User: The target is a RelE/ParE family toxin of a type II toxin-antitoxin system from Gammaproteobacteria.

Target sequence: MSYFFHPAAEAEYLESIAYYESKRPGLGATYLGEFERAMEAICESPHRNPVERRPDVRRMRMKRFPFTVLYREKANIVQVLAVAHNRRRPQYWLGRL

Starting nanobody, numbered sequentially: QVQLQESGGGLVQAGGSLRLSCAASGTESLILKMGWYRQAPGKEREFVAAITISGRTNYADSVKGRFTISRDNAKNTVYLQMNSLKPEDTAVYYCAVQALSVPSAPSDQYWGQGTQVTVSS

Predicted starting complex, target first:
């Protein structure tokens, strides 16, 4: 199964990569790798993860980094709605639905 | 600005092999993803293969098992090993990279000029 980003989610993802790379060379690549592992798991079984908001928004926590991927599956394609730092206001991404 | 220099194209008989290279240079940017697209005469440009900075690969179905993509992160260079070449692999092959500015986060897609691969029967 394939995935694509909501534009605001892609911006968050890229900002986080740049942030971590600025803290230590190679850390942005590690962040990218953990995101890719999360997306591989999501795309393999998109309905396995807990529902964050009914009917169809689900969440998966990234390993090693304090981020959660918010997504929904429609028409056999996963849409990434947010790549959210765990300290962000809950459901700040509602305007992206 | 990222500058891309492709090499390794040419003429080869069916069943043969070629190795393409593409070196990225220019501004210090994080090269998140490097890959190859191809365009045969009269056809739209199509995806061939990509590799991320973390080493994850993706291939078009038409090349799986025959082509191998790799990258050298220290040199910002991507390679495409093309084995068991077929006439339908004949195309101009374009290097493509996604580069990210650090610490601000805009990313851009950059393209090479292309290198011709011709597979004769």
């Amino acid at each position: 199964m394939s995935y694509f980003f909501h534009p605001a989610a892609e911006a968050e993802y890229l900002e986080s990569i740049a942030y971590y790379e600025s803290k230590r060379p190679g850390l942005g690549a590690t962040y990218l790798g953990e995101f890719e592992r999360a997306m591989e798991a999501i795309c393999e079984s998109p309905h396995r993860n807990p529902v964050e908001r009914r009917p169809d928004v689900r969440r998966m926590r990234m390993k090693r980094f304090p981020f959660t991927v918010l997504y929904r599956e429609k028409a056999n394609i996963v849409q990434v709605l947010a790549v959210a730092h765990n300290r962000r206001r809950p459901q700040y991404w509602l305007g992206r639905l | 600005q990222v500058q891309l220099q492709e090499s390794g194209g040419g003429l080869v008989q069916a069943g043969g092999s070629l190795r393409l290279s593409c070196a990225a240079s220019g501004t210090e940017s994080l090269i998140l993803k490097m890959g190859w697209y191809r365009q045969a005469p009269g056809k739209e440009r199509e995806f061939v293969a990509a590799i991320t900075i973390s080493g994850r690969t993706n291939y078009a179905d038409s090349v799986k098992g025959r082509f191998t993509i790799s990258r050298d992160n220290a040199k910002n260079t991507v390679y495409l090993q093309m084995n068991s070449l077929k006439p339908e692999d004949t195309a101009v092959y374009y290097c493509a990279v996604q580069a990210l500015s650090v610490p601000s986060a805009p990313s851009d897609q950059y393209w090479g000029q292309g290198t011709q691969v011709t597979v004769s029967s």

Expert: Every structure and binding outcome here is a prediction, with no measured affinities behind it.

User: In the nanobody, do S54->G, R56->G, L100->T and A105->G weaken or strengthen binding?

Expert: They weaken it greatly in the prediction, leaving no reliable pose. In CDR2, S54 hydrogen-bonds to target E36 and R56 forms a salt bridge with target E40. In CDR3, L100 packs against target L14, I17 and A18, and A105 against target E15. Shrinking all four probably removes too much, so the starting sequence remains the working design.

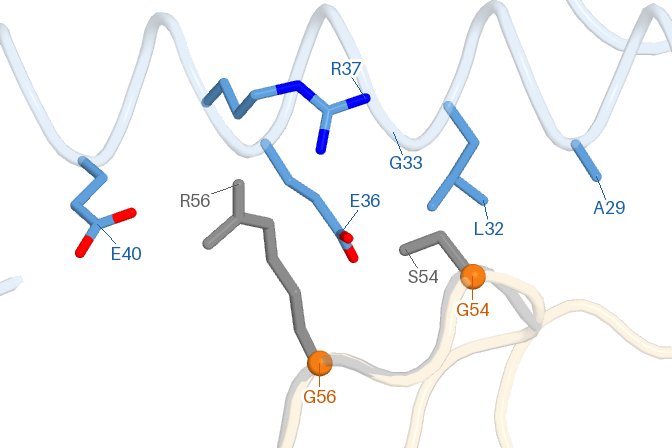
R56->G and S54->G on the earlier pose near target E36 and E40, with old side chains gray, new ones orange and target residues blue. In every panel, a dashed line is a polar contact in that particular model; the text follows the consensus of the predictions, so the two can differ.

User: Say whether V102->I with S107->A hurts or helps.

Expert: Neither; predicted binding is about the same. The longer I102 keeps valine's contacts with target E21 and S22 and also reaches A18. A107 rests against target L14, which serine only grazes. The extra packing brings no clear gain, and the pair is not kept.

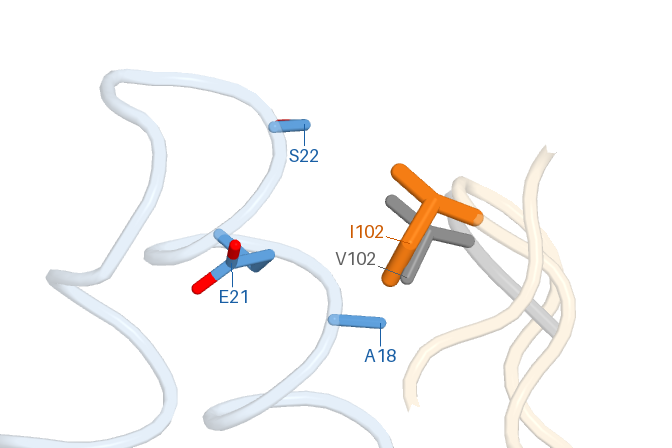
V102->I beside target A18, E21 and S22.

User: How should L32->R, I53->E, S54->L and R56->K rank against the working design?

Expert: Far below it, with no dependable pose predicted. Binder L32, in CDR1, touches the target's own L32, while binder I53 covers target A29 and L32. Charges probably suit this nonpolar patch poorly, and leucine at 54 lacks the hydroxyl for bonding to target E36.

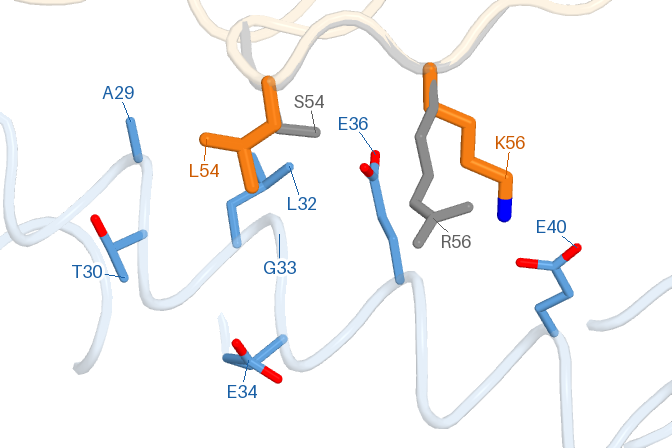
R56->K and S54->L on the earlier pose near target G33, E36 and E40.

User: What is your best estimate for L30->A with P103->Y?

Expert: Much weaker binding, by this estimate, and an uncertain pose. Alanine shortens the CDR1 side chain that lies against target E21. Tyrosine replaces a proline that only brushes target A18 and S22 but may shape CDR3. Either could be responsible.

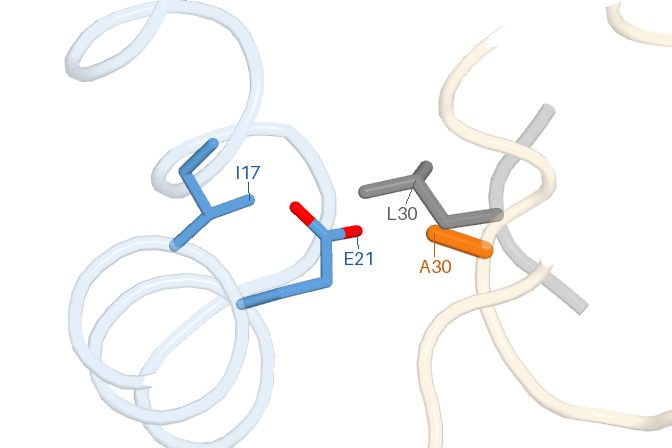
L30->A near target I17 and E21.

User: Will the target be bound less tightly after L32->V and A105->L?

Expert: Yes, far less tightly in the model, which cannot place the nanobody with confidence. Valine may fall short of target L32, while leucine may crowd the spot where alanine meets target E15.

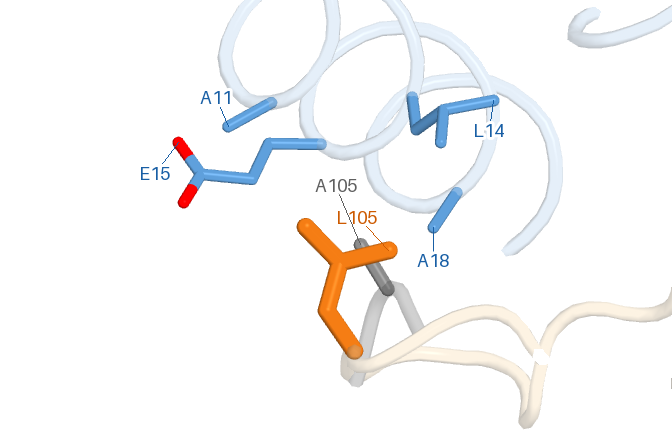
A105->L near target L14, E15 and A18.

User: Up, down or flat: binding after I53->T and R56->T?

Expert: Sharply down, as predicted, with no settled pose. Threonine at 53 brings a hydroxyl to the nonpolar target A29 and L32. At 56 it has neither arginine's length for lying along target E36 nor its charge for E40.

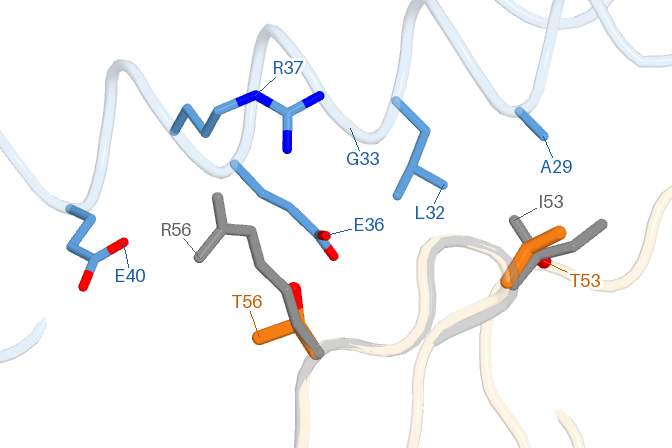
R56->T and I53->T on the earlier pose near target A29, L32, E36 and E40.

User: Do T52->S, I53->L, S101->N and V102->I weaken or strengthen binding?

Expert: They strengthen predicted binding, and this becomes the working design. S52 keeps the hydrogen bond to target E36 without threonine's packing, and L53 still covers target A29 and L32. I102 adds target A18, N101 makes no lasting contact, and binder L100 loses target L14. These modest changes do not clearly explain the gain, and no single substitution can be credited.

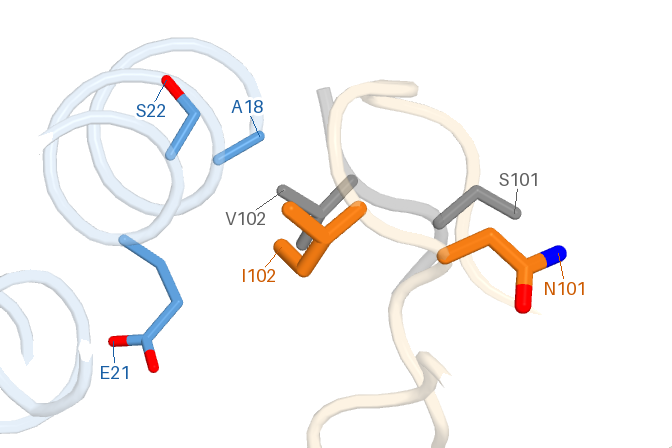
V102->I and S101->N near target A18, E21 and S22.

User: Say whether L30->N with A105->M hurts or helps.

Expert: It hurts badly in the prediction, and no trustworthy pose emerges. Asparagine swaps the leucine against target E21 for a shorter, polar group, and methionine adds length beside target E15. As before, changing 30 or enlarging 105 could be costly, but this step cannot separate them.

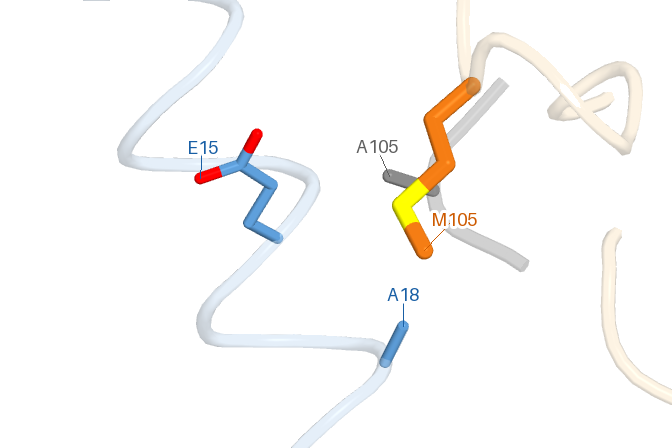
A105->M beside target E15 and A18.

User: Where do L30->I, R56->K, I102->Y and S107->D rank against the working design?

Expert: Far below it in predicted binding, without a credible pose. The first three reshape side chains that touch target E21, E36 and the A18 to S22 stretch, respectively. Aspartate at 107 puts a negative charge near target L14, on a helix that is already acidic, which may add to the loss.

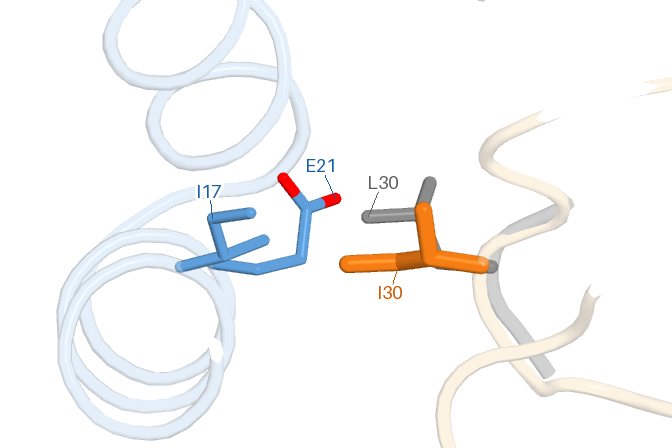
L30->I on the earlier pose near target I17 and E21.

User: Could you estimate whether Q98->K with P103->V strengthens, weakens or preserves binding?

Expert: It strengthens it, by this estimate, and both are carried forward. Glutamine at 98 has no steady partner, whereas lysine forms a salt bridge with target E10. V103 gives up proline's faint touch on target A18. Binder L100 regains target L14, while I102 loses A18. The new charge pair is the likeliest explanation, though it is not tested alone.

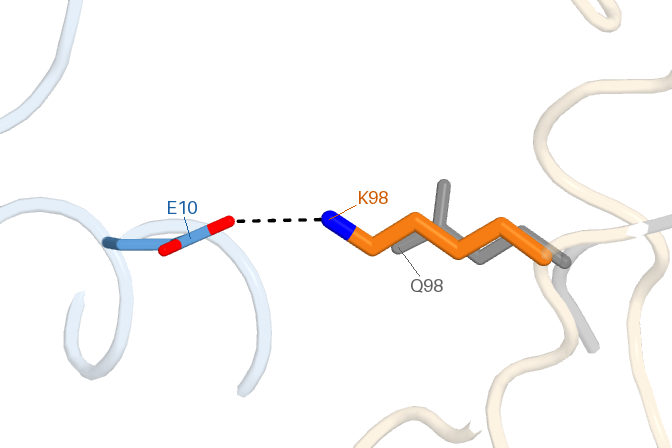
Q98->K beside target E10.

User: Will the target be bound less tightly after L53->N and I102->L?

Expert: Yes, much less tightly, and the modelled pose shifts. N53 still touches target L32 but loses A29, which binder L30 now meets. Binder residues 53 and 54 gain backbone hydrogen bonds with target E36, and L102 trades target S22 for A18. The added bonds apparently cannot make up for a polar residue on the nonpolar patch.

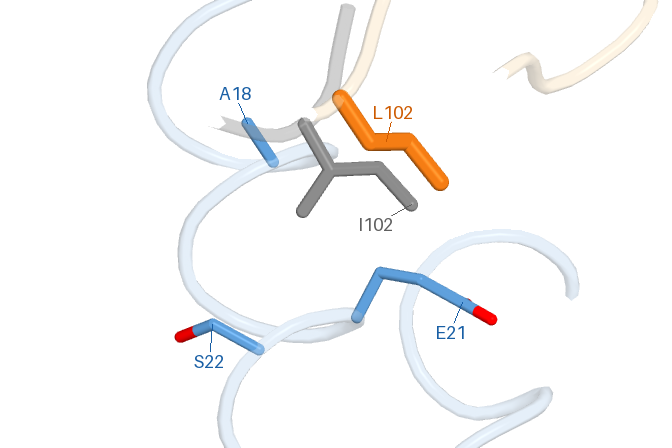
I102->L beside target A18, E21 and S22.

User: Up, down or flat after L53->F and A105->I?

Expert: Down, by the prediction. F53 keeps target A29 and L32 and adds a backbone hydrogen bond with E36, as does binder S54. I105 presses on target E15 and A18, which alanine only skims in the working design. Contact grows, so the loss is not directly explained, though the extra bulk may strain the fit.

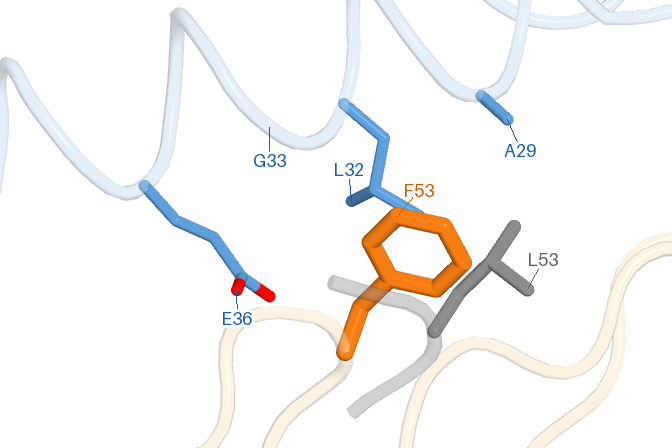
L53->F among target A29, L32, G33 and E36.

User: Do L53->I and I102->Y weaken or strengthen binding?

Expert: They weaken it in the model. I53 touches the same target A29 and L32 as leucine, but Y102 leaves target E21 and S22 and meets only A18. Binder R56 also comes up against target R37, a like charge. The poor fit of the ring is a plausible cause, although reverting 53 may contribute.

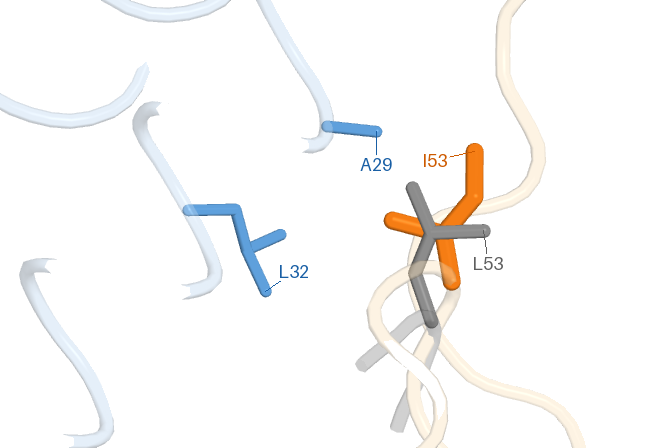
L53->I beside target A29 and L32.

User: Say whether S52->R with R56->Y hurts or helps.

Expert: It hurts greatly, as predicted, and the pose becomes unreliable. R56 is only in light contact with target E36 at this stage, whereas S52 hydrogen-bonds to it. Arginine complements a glutamate in charge, but it may be too large for a place that serine and threonine fit.

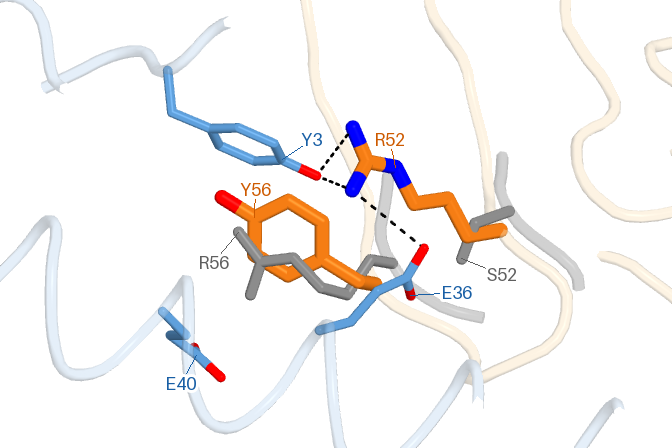
S52->R and R56->Y near target Y3, E36 and E40.

User: How should R56->L with I102->L rank against the working design?

Expert: About level in predicted binding, so neither is kept. L56 lies against target E36, L102 exchanges target S22 for A18, and binder S107 now meets target L14. Position 56 seems able to do without a charge here. Leucine also looks tolerable at 102, which points to N53 in the earlier loss.

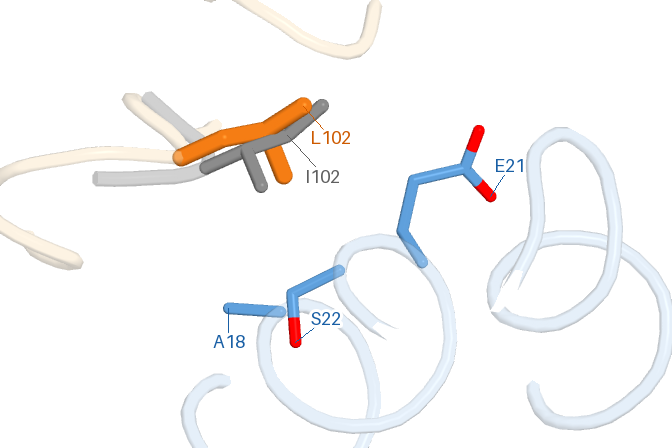
I102->L near target A18, E21 and S22.

User: What is your best estimate for P106->R with S107->A?

Expert: Stronger binding, by this estimate, and the pair joins the working design. A107 sets its methyl group against target L14, which serine hardly reaches. Neither proline nor arginine at 106 contacts the target steadily. S107->A brings no clear gain in its earlier pairing, so loop shape or added positive charge near the acidic helix may matter too.

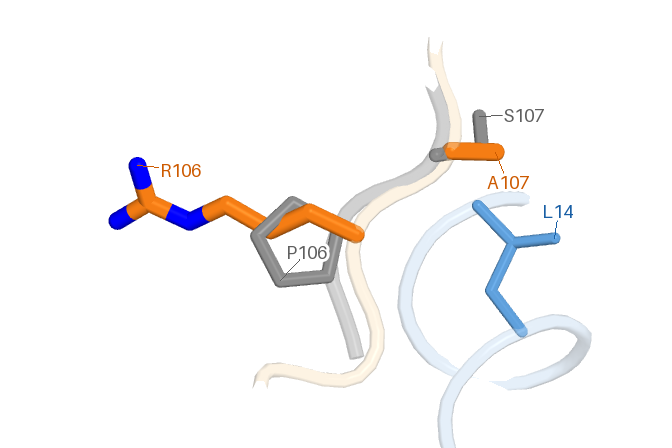
S107->A and P106->R near target L14.

User: Will the target be bound less tightly after L32->I and S54->W?

Expert: Yes, less tightly in the prediction. Binder I32 still touches target L32. W54 lies over target G33 but gives up serine's hydrogen bond to E36, and that lost bond is the more evident cost.

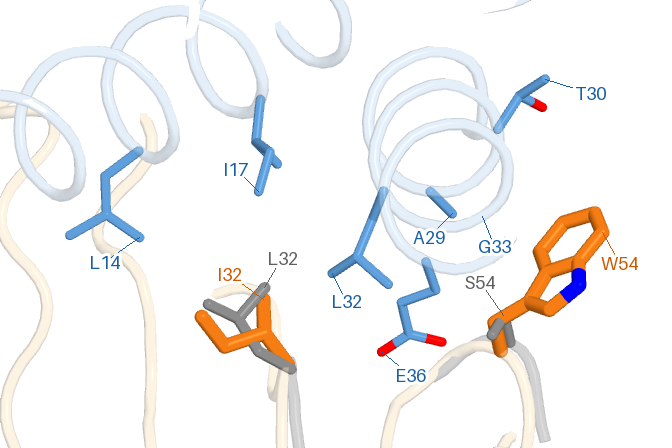
S54->W and L32->I near target L32, G33 and E36.

User: Up, down or flat after L100->I and I102->L?

Expert: Down, according to the model. L100 spans target L14, I17 and A18, while isoleucine, which branches closer to the backbone, reaches only L14. L102 keeps target E21 and adds A18. Since leucine at 102 appears tolerated earlier, the reduced packing at 100 is the likelier cause.

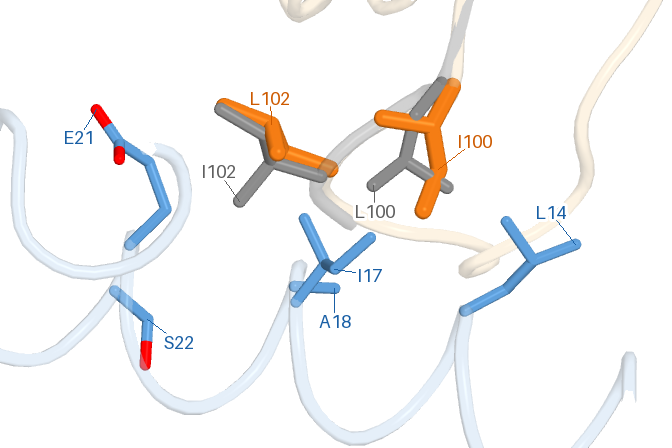
L100->I and I102->L along target L14, I17, A18 and E21.

User: Do S54->I, R56->K, L100->F and A107->Y weaken or strengthen binding?

Expert: They weaken predicted binding greatly, and no convincing pose remains. Isoleucine removes the hydroxyl bonded to target E36, and lysine alters the salt bridge with target E40 that R56 has by now regained. Two aromatic rings replace the side chains on target L14 and may crowd it.

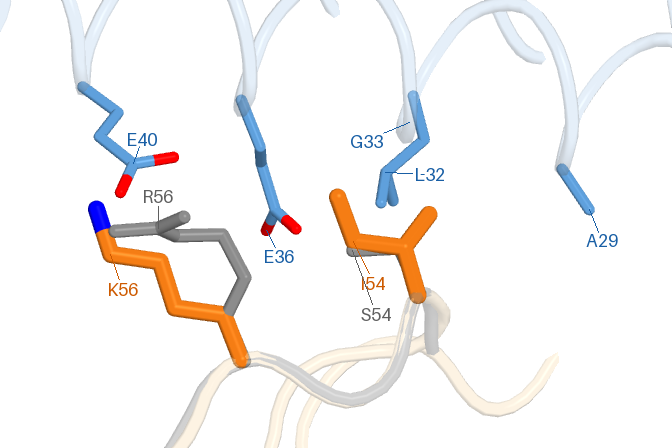
S54->I and R56->K on the earlier pose near target G33, E36 and E40.

User: Which design is best overall?

Expert: The one carrying T52->S, I53->L, Q98->K, S101->N, V102->I, P103->V, P106->R and S107->A. It is predicted to bind far better than the start, with a confidently modelled interface.

Final sequence: QVQLQESGGGLVQAGGSLRLSCAASGTESLILKMGWYRQAPGKEREFVAAISLSGRTNYADSVKGRFTISRDNAKNTVYLQMNSLKPEDTAVYYCAVKALNIVSARADQYWGQGTQVTVSS

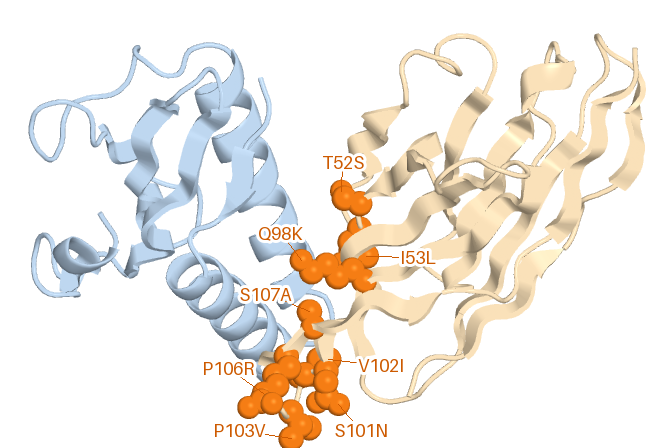
The whole final complex, with the target pale blue, the binder pale orange and side chains that differ from the start as orange spheres.

User: What does this target want from a binder?

Expert: The predictions favor aliphatic side chains on the exposed faces of its helices. Binder L100 covers target L14, I17 and A18, binder L32 and L53 meet target L32, and L53 also covers A29. Binder L30 and a medium-sized aliphatic residue at 102 lie against target E21. Alanine suits 105 and 107, beside target E15 and L14.

Around that packing, they favor partners for the target's glutamates: small hydroxyl side chains at 52 and 54 for E36, and lysine at 98 for E10. Arginine at 56 can pair with E40, though leucine appears tolerated there.

They disfavor polar or charged residues on the A29 and L32 patch, loss of the hydroxyls at E36, changes to L30 or L100, aromatic rings at 102 and added bulk at 105. Each of these lessons is inferred from substitutions made in combination.